The target is the flagellar assembly factor FliW from Niallia, possibly just one domain of it. Its site combines strands, loops and a short helical stretch, with hydrophobic side chains lying among charged ones. The binder is a 125-residue nanobody.

Target sequence: MEIKTKFHGNVAIEKDKIIRFEQGLPGFEEEKEFYILPLEGGADLFVLQSVATPSLAFVMIDPFLYFKEYAVKIPEDVKELLNIQDTKEVVIFSLLTIKEELKSITANLQGPIVINDRLKRGKQVILVDSDYQTKHELFLFKEQKEGSK

Starting nanobody: QVQLVESGGGSVQAGGSLRLSCAASGQTSSILIMGWFRQAPGKEREGVAALSIALGITYYADSVKGRFTVSLDNAKNTVYLQMNSLKPEDTALYYCAAVTGKGGTKFTLLEFNYWGQGTQVTVSA

Modelled complex:
């Protein structure tokens, strides 16, 4: 099966690796199927690509590589929805937002993508009882004249 | 650890062109963003352009947009700054800089943590 993608052109995909998001994503509730593609030339960057909508894709990181104290307690209702029986089945990503071309990059640490990798089921989970931010600054390019190194 | 070496600076008349190179060595697979900065005599250092290695997304300061182009040669681990339609106000010492991964702990910003020695660009009227 071949799909069109935002960053990889036309890609041959395997149907058994398609990840089902039964509730879609917030703001994209009709998008039920996504595929993960690694992004070449970056340190562990990934793309969550909509199978149905070529222009819809999200850049992601492994948040544990960038945020040492990041911790996710998966709610029990999410464990049931995703049929998580063993924490070894779980893969977690944080979505990035790139603003003004490359002027700023933020990570959504409050709303991780949680995936049961064995069953290929996923959900964006909101960590309501945490101090995490939806737009945690990861990078800011300063072109300013004053005092920057 | 990463080492950056700039080259390609020189003198040119206004309206001319120059191409700067930044060769990266060491742990280059850890580089997320390459940037170009400049510092004119008596002025603060300012950002000129940046490139995301993985995404190819670029950023340009307003003062150079449309005249400067940043590009990457992955085979040579080299980033270029093509400078066209040069003006006397572009005269400065130009630095290459890199943002590497693993820079953030406890939600700190990633910063340009490796810098080259600089290459001089002089544009005469």
């Amino acid at each position: 099966m071949e799909i069109k993608t935002k960053f990889h052109g036309n890609v041959a995909i395997e149907k058994d690796k398609i990840i089902r998001f039964e509730q879609g994503l917030p703001g994209f509730e009709e998008e039920k199927e996504f595929y993960i593609l690694p992004l070449e030339g970056g340190a562990d960057l990934f793309v969550l690509q909509s199978v149905a909508t070529p222009s819809l894709a999200f850049v992601m990181i492994d948040p544990f590589l960038y945020f040492k104290e990041y911790a996710v307690k998966i709610p029990e209702d999410v464990k049931e929805l995703l049929n998580i029986q063993d924490t070894k089945e779980v893969v977690i990503f944080s979505l990035l937002t790139i603003k003004e071309e490359l002027k700023s990059i933020t990570a959504n640490l409050q709303g991780p993508i949680v995936i049961n990798d064995r069953l290929k089921r996923g959900k964006q989970v909101i960590l309501v009882d945490s101090d995490y931010q939806t737009k945690h600054e990861l990078f800011l390019f300063k072109e300013q004249k004053e005092g920057s190194k | 650890q990463v080492q950056l070496v700039e080259s390609g600076g020189g003198s040119v008349q206004a309206g001319g062109s120059l191409r700067l190179s930044c060769a990266a060595s060491g742990q280059t697979s850890s580089i997320l963003i390459m940037g170009w900065f400049r510092q004119a005599p008596g002025k603060e250092r300012e950002g000129v352009a940046a490139l995301s290695i993985a995404l190819g997304i670029t950023y340009y300061a307003d003062s150079v947009k449309g005249r400067f182009t940043v590009s990457l040669d992955n085979a040579k681990n080299t980033v270029y700054l093509q400078m066209n339609s040069l003006k006397p106000e572009d005269t400065a010492l130009y630095y290459c800089a890199a943002v590497t991964g693993k820079g953030g702990t406890k939600f700190t910003l990633l910063e340009f943590n490796y810098w080259g020695q600089g290459t001089q660009v002089t544009v005469s009227a």

Numbering is sequential along each chain, rather than by an antibody scheme. At the outset, CDR1 meets target Ala43 and Phe139, CDR2 lies against target Leu39, Ile98 and Leu102, and CDR3 reaches target Phe67 and the His136–Phe139 strand. Every structure and outcome here is computed, with nothing measured in a lab. Each round mutates the incumbent, the best design so far.

## Round 1: Position 33

Ile33Trp is strongly disfavored by the calculation. Binder Ile33, in CDR1, rests against target Phe139, and with tryptophan there the nanobody has no reliable placement. The indole is probably too bulky for this spot, and the starting design stays.

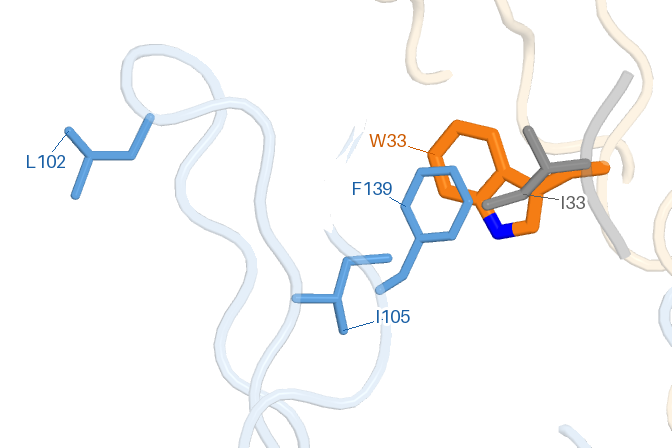
Ile33Trp, with the old side chain gray, the new one orange, and target Leu102, Ile105 and Phe139 blue. Only one of the repeated predictions is pictured each time, with dashes for its possible hydrogen bonds; the text follows the consensus of the predictions, so the two can differ.

## Round 2: Positions 101, 103 and 105

The calculation favors Gly101Pro + Gly103Arg + Thr105Ser, which becomes the incumbent. These CDR3 residues only skim the target. Proline trades a faint contact with target Tyr66 for one with Asp44, serine brushes target Leu65 and Lys68 as well as Tyr66, and arginine, like the glycine before it, finds no stable partner. Elsewhere, binder Arg45 gains a salt bridge to target Glu146. Replacing two glycines may stiffen the loop, but the local contacts explain little.

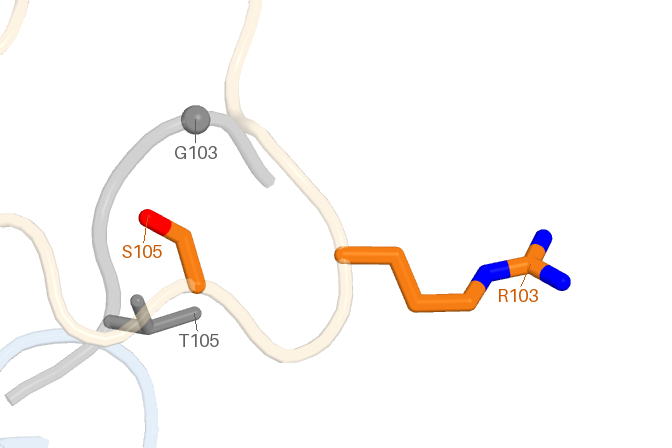
Thr105Ser and Gly103Arg, with the old binder overlaid on the new pose and no target residue near enough to draw.

## Round 3: Positions 55, 58 and 59

Leu55Glu + Thr58Ser + Tyr59Lys, all in CDR2, is heavily disfavored and dropped. In the incumbent, Leu55 sits against target Phe7, Leu39 and Val59, Tyr59 lies on target Lys103 and Phe141, and Thr58 grazes target Glu101. The variant cannot be placed with confidence. A carboxylate in a greasy patch and a lysine beside another lysine are both plausible causes.

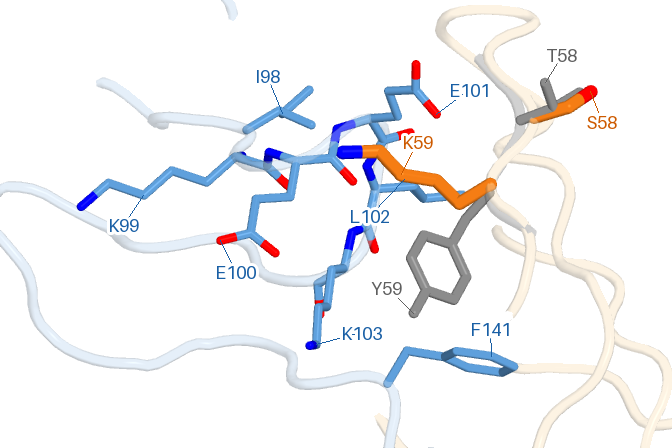
Tyr59Lys and Thr58Ser, overlaid on the earlier pose near target Glu101, Lys103 and Phe141.

## Round 4: Position 112

With Phe112Glu, the design is strongly disfavored, so phenylalanine stays. This CDR3 ring nestles against target Phe139 and Phe141. Glutamate leaves the pose uncertain, presumably because it removes aromatic packing and brings a charge to a surface that cannot pay for its desolvation.

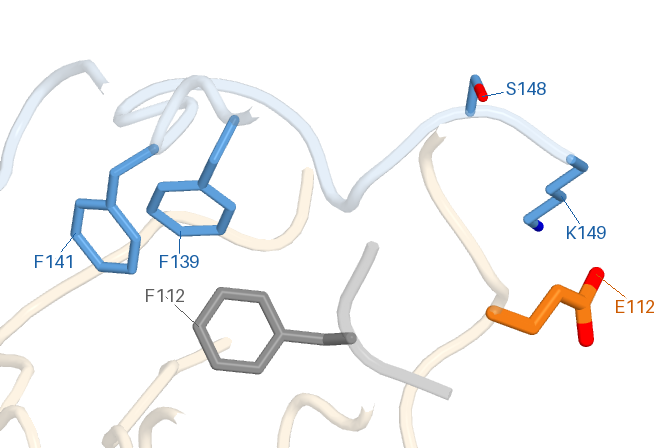
Phe112Glu, overlaid on the earlier pose beside target Phe139 and Phe141.

## Round 5: Positions 32, 52 and 57

The calculation sharply disfavors Leu32Ile + Ser52Lys + Ile57Gly, and the incumbent stands. Binder Leu32 in CDR1 touches target Gly42, while in CDR2 Ser52 meets target Leu102 and Ile57 covers target Ile98, Glu101 and Leu102. No dependable complex emerges. Lysine may bury a charge, and glycine may loosen CDR2, but the effects cannot be separated.

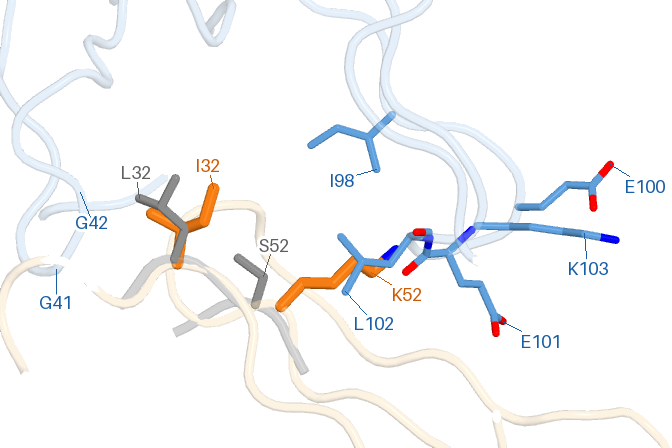
Leu32Ile and Ser52Lys, overlaid on the earlier pose near target Gly42, Ile98 and Leu102.

## Round 6: Positions 54, 57 and 59

Ala54Tyr + Ile57Asp + Tyr59Glu is disfavored by a wide margin and discarded. Binder Ala54 fits against target Leu39, where tyrosine may lack room. The two acids replace side chains that cover target Ile98, Leu102 and Phe141, and the aspartate could also repel target Glu101. With the variant's pose unresolved, these remain inferences.

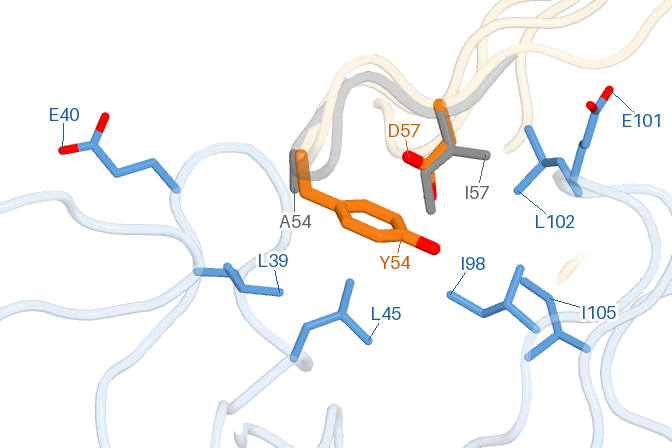
Ala54Tyr and Ile57Asp, overlaid on the earlier pose near target Leu39, Ile98, Glu101 and Leu102.

## Round 7: Positions 99 and 108

Val99Ala + Thr108Ser is strongly disfavored by the calculation, and neither mutation is kept. In CDR3, Val99 just reaches target Phe139 and Thr108 leans on target Phe67. Trimming both leaves no trustworthy pose. Such modest contacts hardly explain so large an effect, though the lost methyl groups might also support the loop's shape.

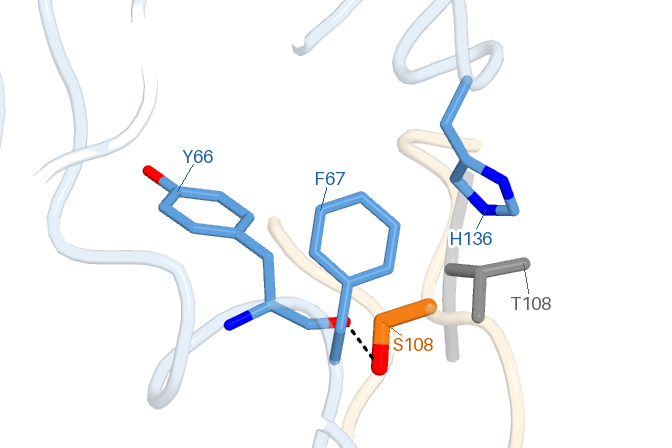
Thr108Ser with target Tyr66, Phe67 and His136.

## Round 8: Positions 55 and 109

The pair Leu55Tyr + Leu109Phe is heavily disfavored and set aside. Binder Leu55 occupies the patch at target Phe7, Leu39 and Val59, and binder Leu109 in CDR3 lies along target Glu137, Leu138 and Phe139. The aromatic version finds no convincing placement, suggesting that at least one site cannot accommodate a ring.

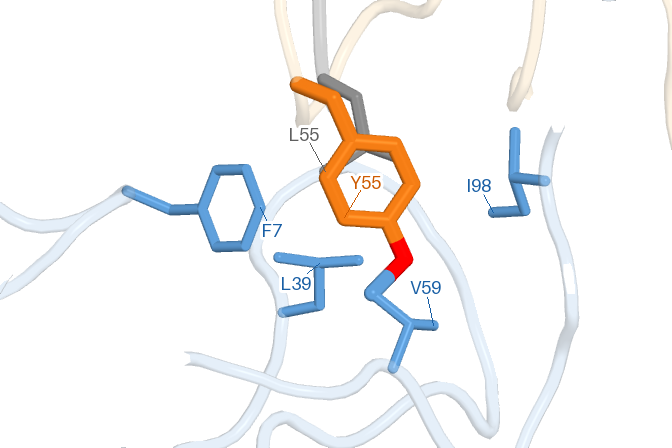
Leu55Tyr with target Phe7, Leu39, Val59 and Ile98.

## Round 9: Positions 59 and 110

For Tyr59Glu + Leu110Ile, the result is strongly disfavored, leaving the incumbent in place. Binder Tyr59 again gives up the ring that meets target Lys103 and Phe141. Binder Leu110, in CDR3, contacts target Tyr66, Leu138 and Phe139 and shares a backbone hydrogen bond with Leu138. A beta-branched isoleucine might disturb that pairing, but either mutation could account for the poorly defined pose.

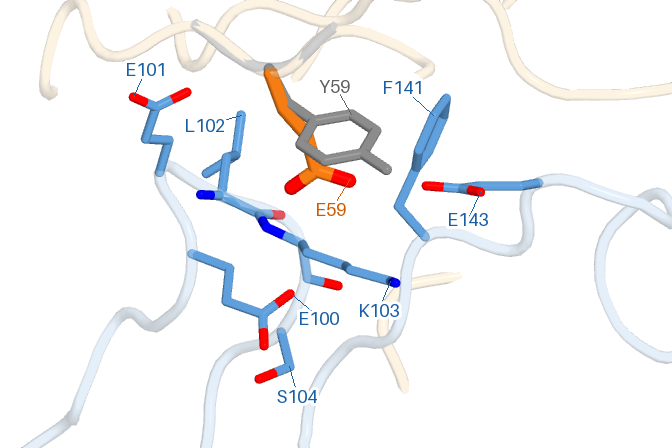
Tyr59Glu, overlaid on the earlier pose near target Lys103, Phe141 and Glu143.

## Round 10: Positions 53 and 106

Ile53Val + Lys106Leu is favored by the calculation and carried forward. In CDR2, valine meets target Gly41, where isoleucine had no consistent contact. In CDR3, lysine only grazed target Lys68, whereas leucine settles against target Phe67, Glu69 and His136, with backbone hydrogen bonds to the last two.

Nearby, binder Arg103 now rests on target Lys68, and binder Gly104 pairs with the backbone of target Tyr66 and Lys68, although binder Arg45 loses its salt bridge. A better seated CDR3 seems a likely explanation, but valine may contribute too.

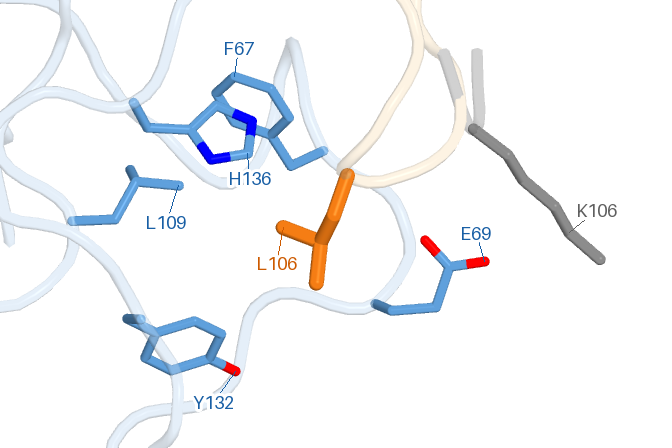
Lys106Leu, with the old binder overlaid on the new pose near target Phe67, Glu69 and His136.

## Round 11: Positions 33 and 59

The calculation strongly disfavors Ile33Gln + Tyr59Asp, and both are dropped. Binder Ile33 covers target Phe139, and Tyr59 now adds a hydrogen bond with target Glu143 to its packing on Lys103 and Phe141. The variant has no reliable pose. Polar side chains probably suit these phenylalanines poorly, and aspartate may repel Glu143.

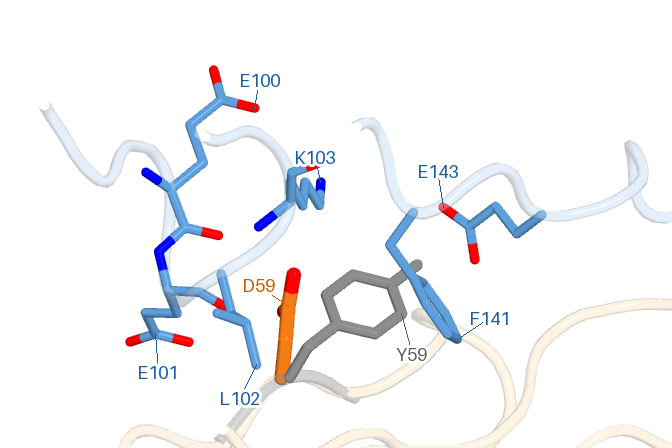
Tyr59Asp, overlaid on the earlier pose near target Lys103, Phe141 and Glu143.

## Round 12: Position 104

Gly104Ile is favored and joins the incumbent. This CDR3 residue keeps its backbone hydrogen bonds to target Tyr66 and Lys68 and now lays a side chain on Phe67 between them. Binder Arg103 also gains a hydrogen bond to the backbone of target Lys68. The gain belongs to this one mutation, probably because it adds hydrophobic contact while preserving the backbone pairing.

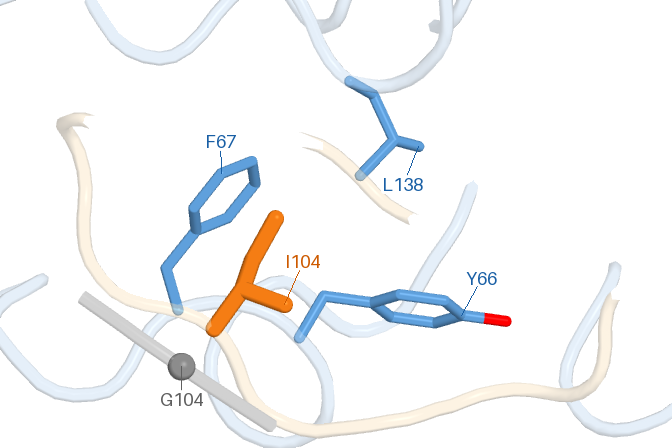
Gly104Ile with target Tyr66, Phe67 and Leu138.

## Round 13: Positions 52 and 109

The calculation favors Ser52Leu + Leu109Thr, so both are retained. Their partners are unchanged: target Leu102 for binder position 52, and target Glu137 and Leu138 for position 109. Elsewhere, binder Leu32 picks up target Ala43 and binder Leu106 reaches target Tyr132. Leucine may match Leu102 better than serine does, and threonine may be more comfortable beside a glutamate, but neither is tested alone.

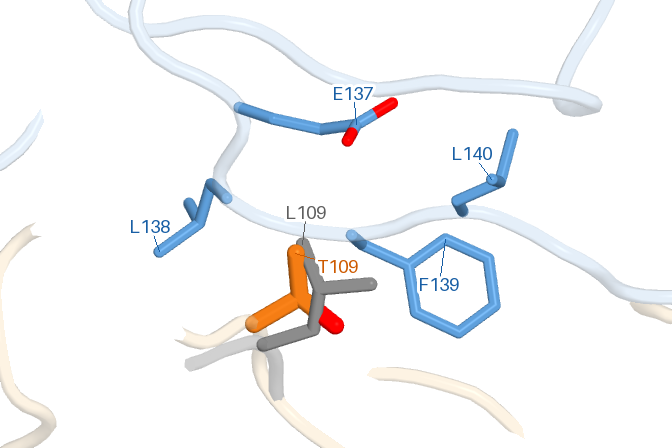
Leu109Thr with target Glu137, Leu138, Phe139 and Leu140.

## Round 14: Positions 57, 99 and 100

Ile57Ala + Val99Leu + Thr100Val comes out favored and becomes the incumbent. Alanine gives up packing on target Ile98 and only brushes Glu101 and Leu102. Leucine maintains contact with target Phe139, while binder position 100 has no settled partner before or after. Binder Phe37 and Phe112 both lose target Phe141, so the contacts do not explain the gain. They do suggest that isoleucine is dispensable at position 57.

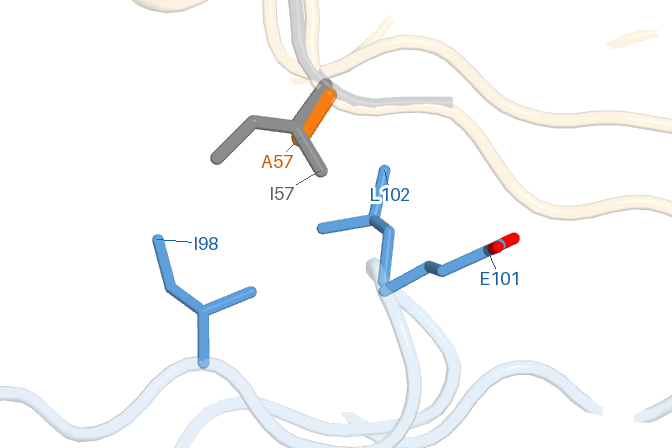
Ile57Ala with target Ile98, Glu101 and Leu102.

## Round 15: Positions 33 and 52

Ile33Trp + Leu52Phe is strongly disfavored by the calculation and is not kept. Tryptophan retains target Phe139 and adds Ile105, while phenylalanine retains target Leu102 and exchanges Ile98 for Leu45. Binder Ser29 loses its backbone hydrogen bond to target Ala43, perhaps because the larger rings displace CDR1. Since Ile33Trp alone fared badly in round 1, Leu52Phe need not be to blame.

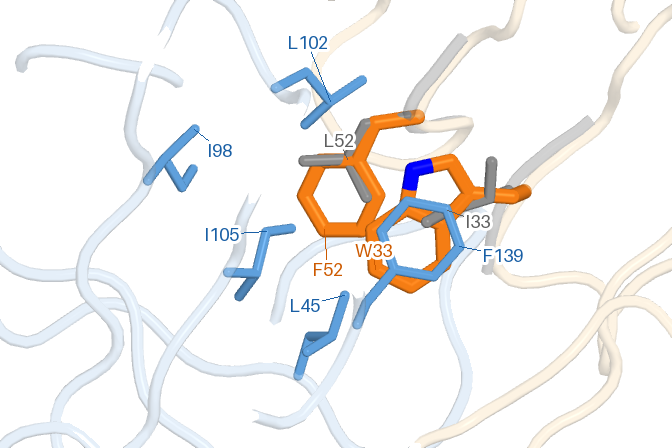
Leu52Phe and Ile33Trp with target Leu45, Ile98, Leu102, Ile105 and Phe139.

## The resulting design

The best design is that of round 14, which carries the mutations of rounds 2, 10, 12, 13 and 14. The calculation strongly favors it over the start, and its interface is confidently predicted.

Final nanobody: QVQLVESGGGSVQAGGSLRLSCAASGQTSSILIMGWFRQAPGKEREGVAALLVALGATYYADSVKGRFTVSLDNAKNTVYLQMNSLKPEDTALYYCAALVPKRISLFTTLEFNYWGQGTQVTVSA

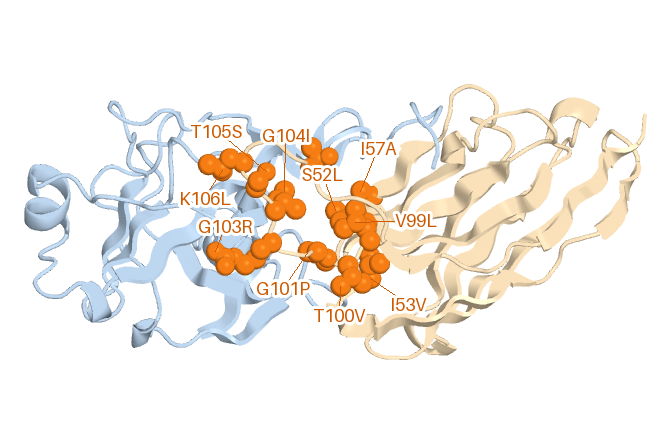
The whole final complex, with the target pale blue, the binder pale orange and side chains that differ from the start as orange spheres.

## What this target wants

The predictions favor hydrophobic cover for target Phe139 and Phe141, supplied by binder Ile33, Leu99, Phe112 and Tyr59. In CDR2, they favor moderate aliphatic side chains, with Leu52 against target Ile98 and Leu102, and Leu55 against target Phe7 and Leu39. In CDR3, they favor backbone hydrogen bonds reinforced by aliphatic packing: Ile104 and Leu106 around target Phe67, and Leu110 on target Leu138. Binder positions 57 and 109 can accept alanine and threonine, respectively.

The clearest things to avoid in the binder are tryptophan at 33 and glutamate at 112, each tested alone. Charges at 52, 55, 57 or 59, and new aromatic rings at 52, 54, 55 or 109, appear only in strongly disfavored combinations, so the predictions argue against them with less certainty about any single one.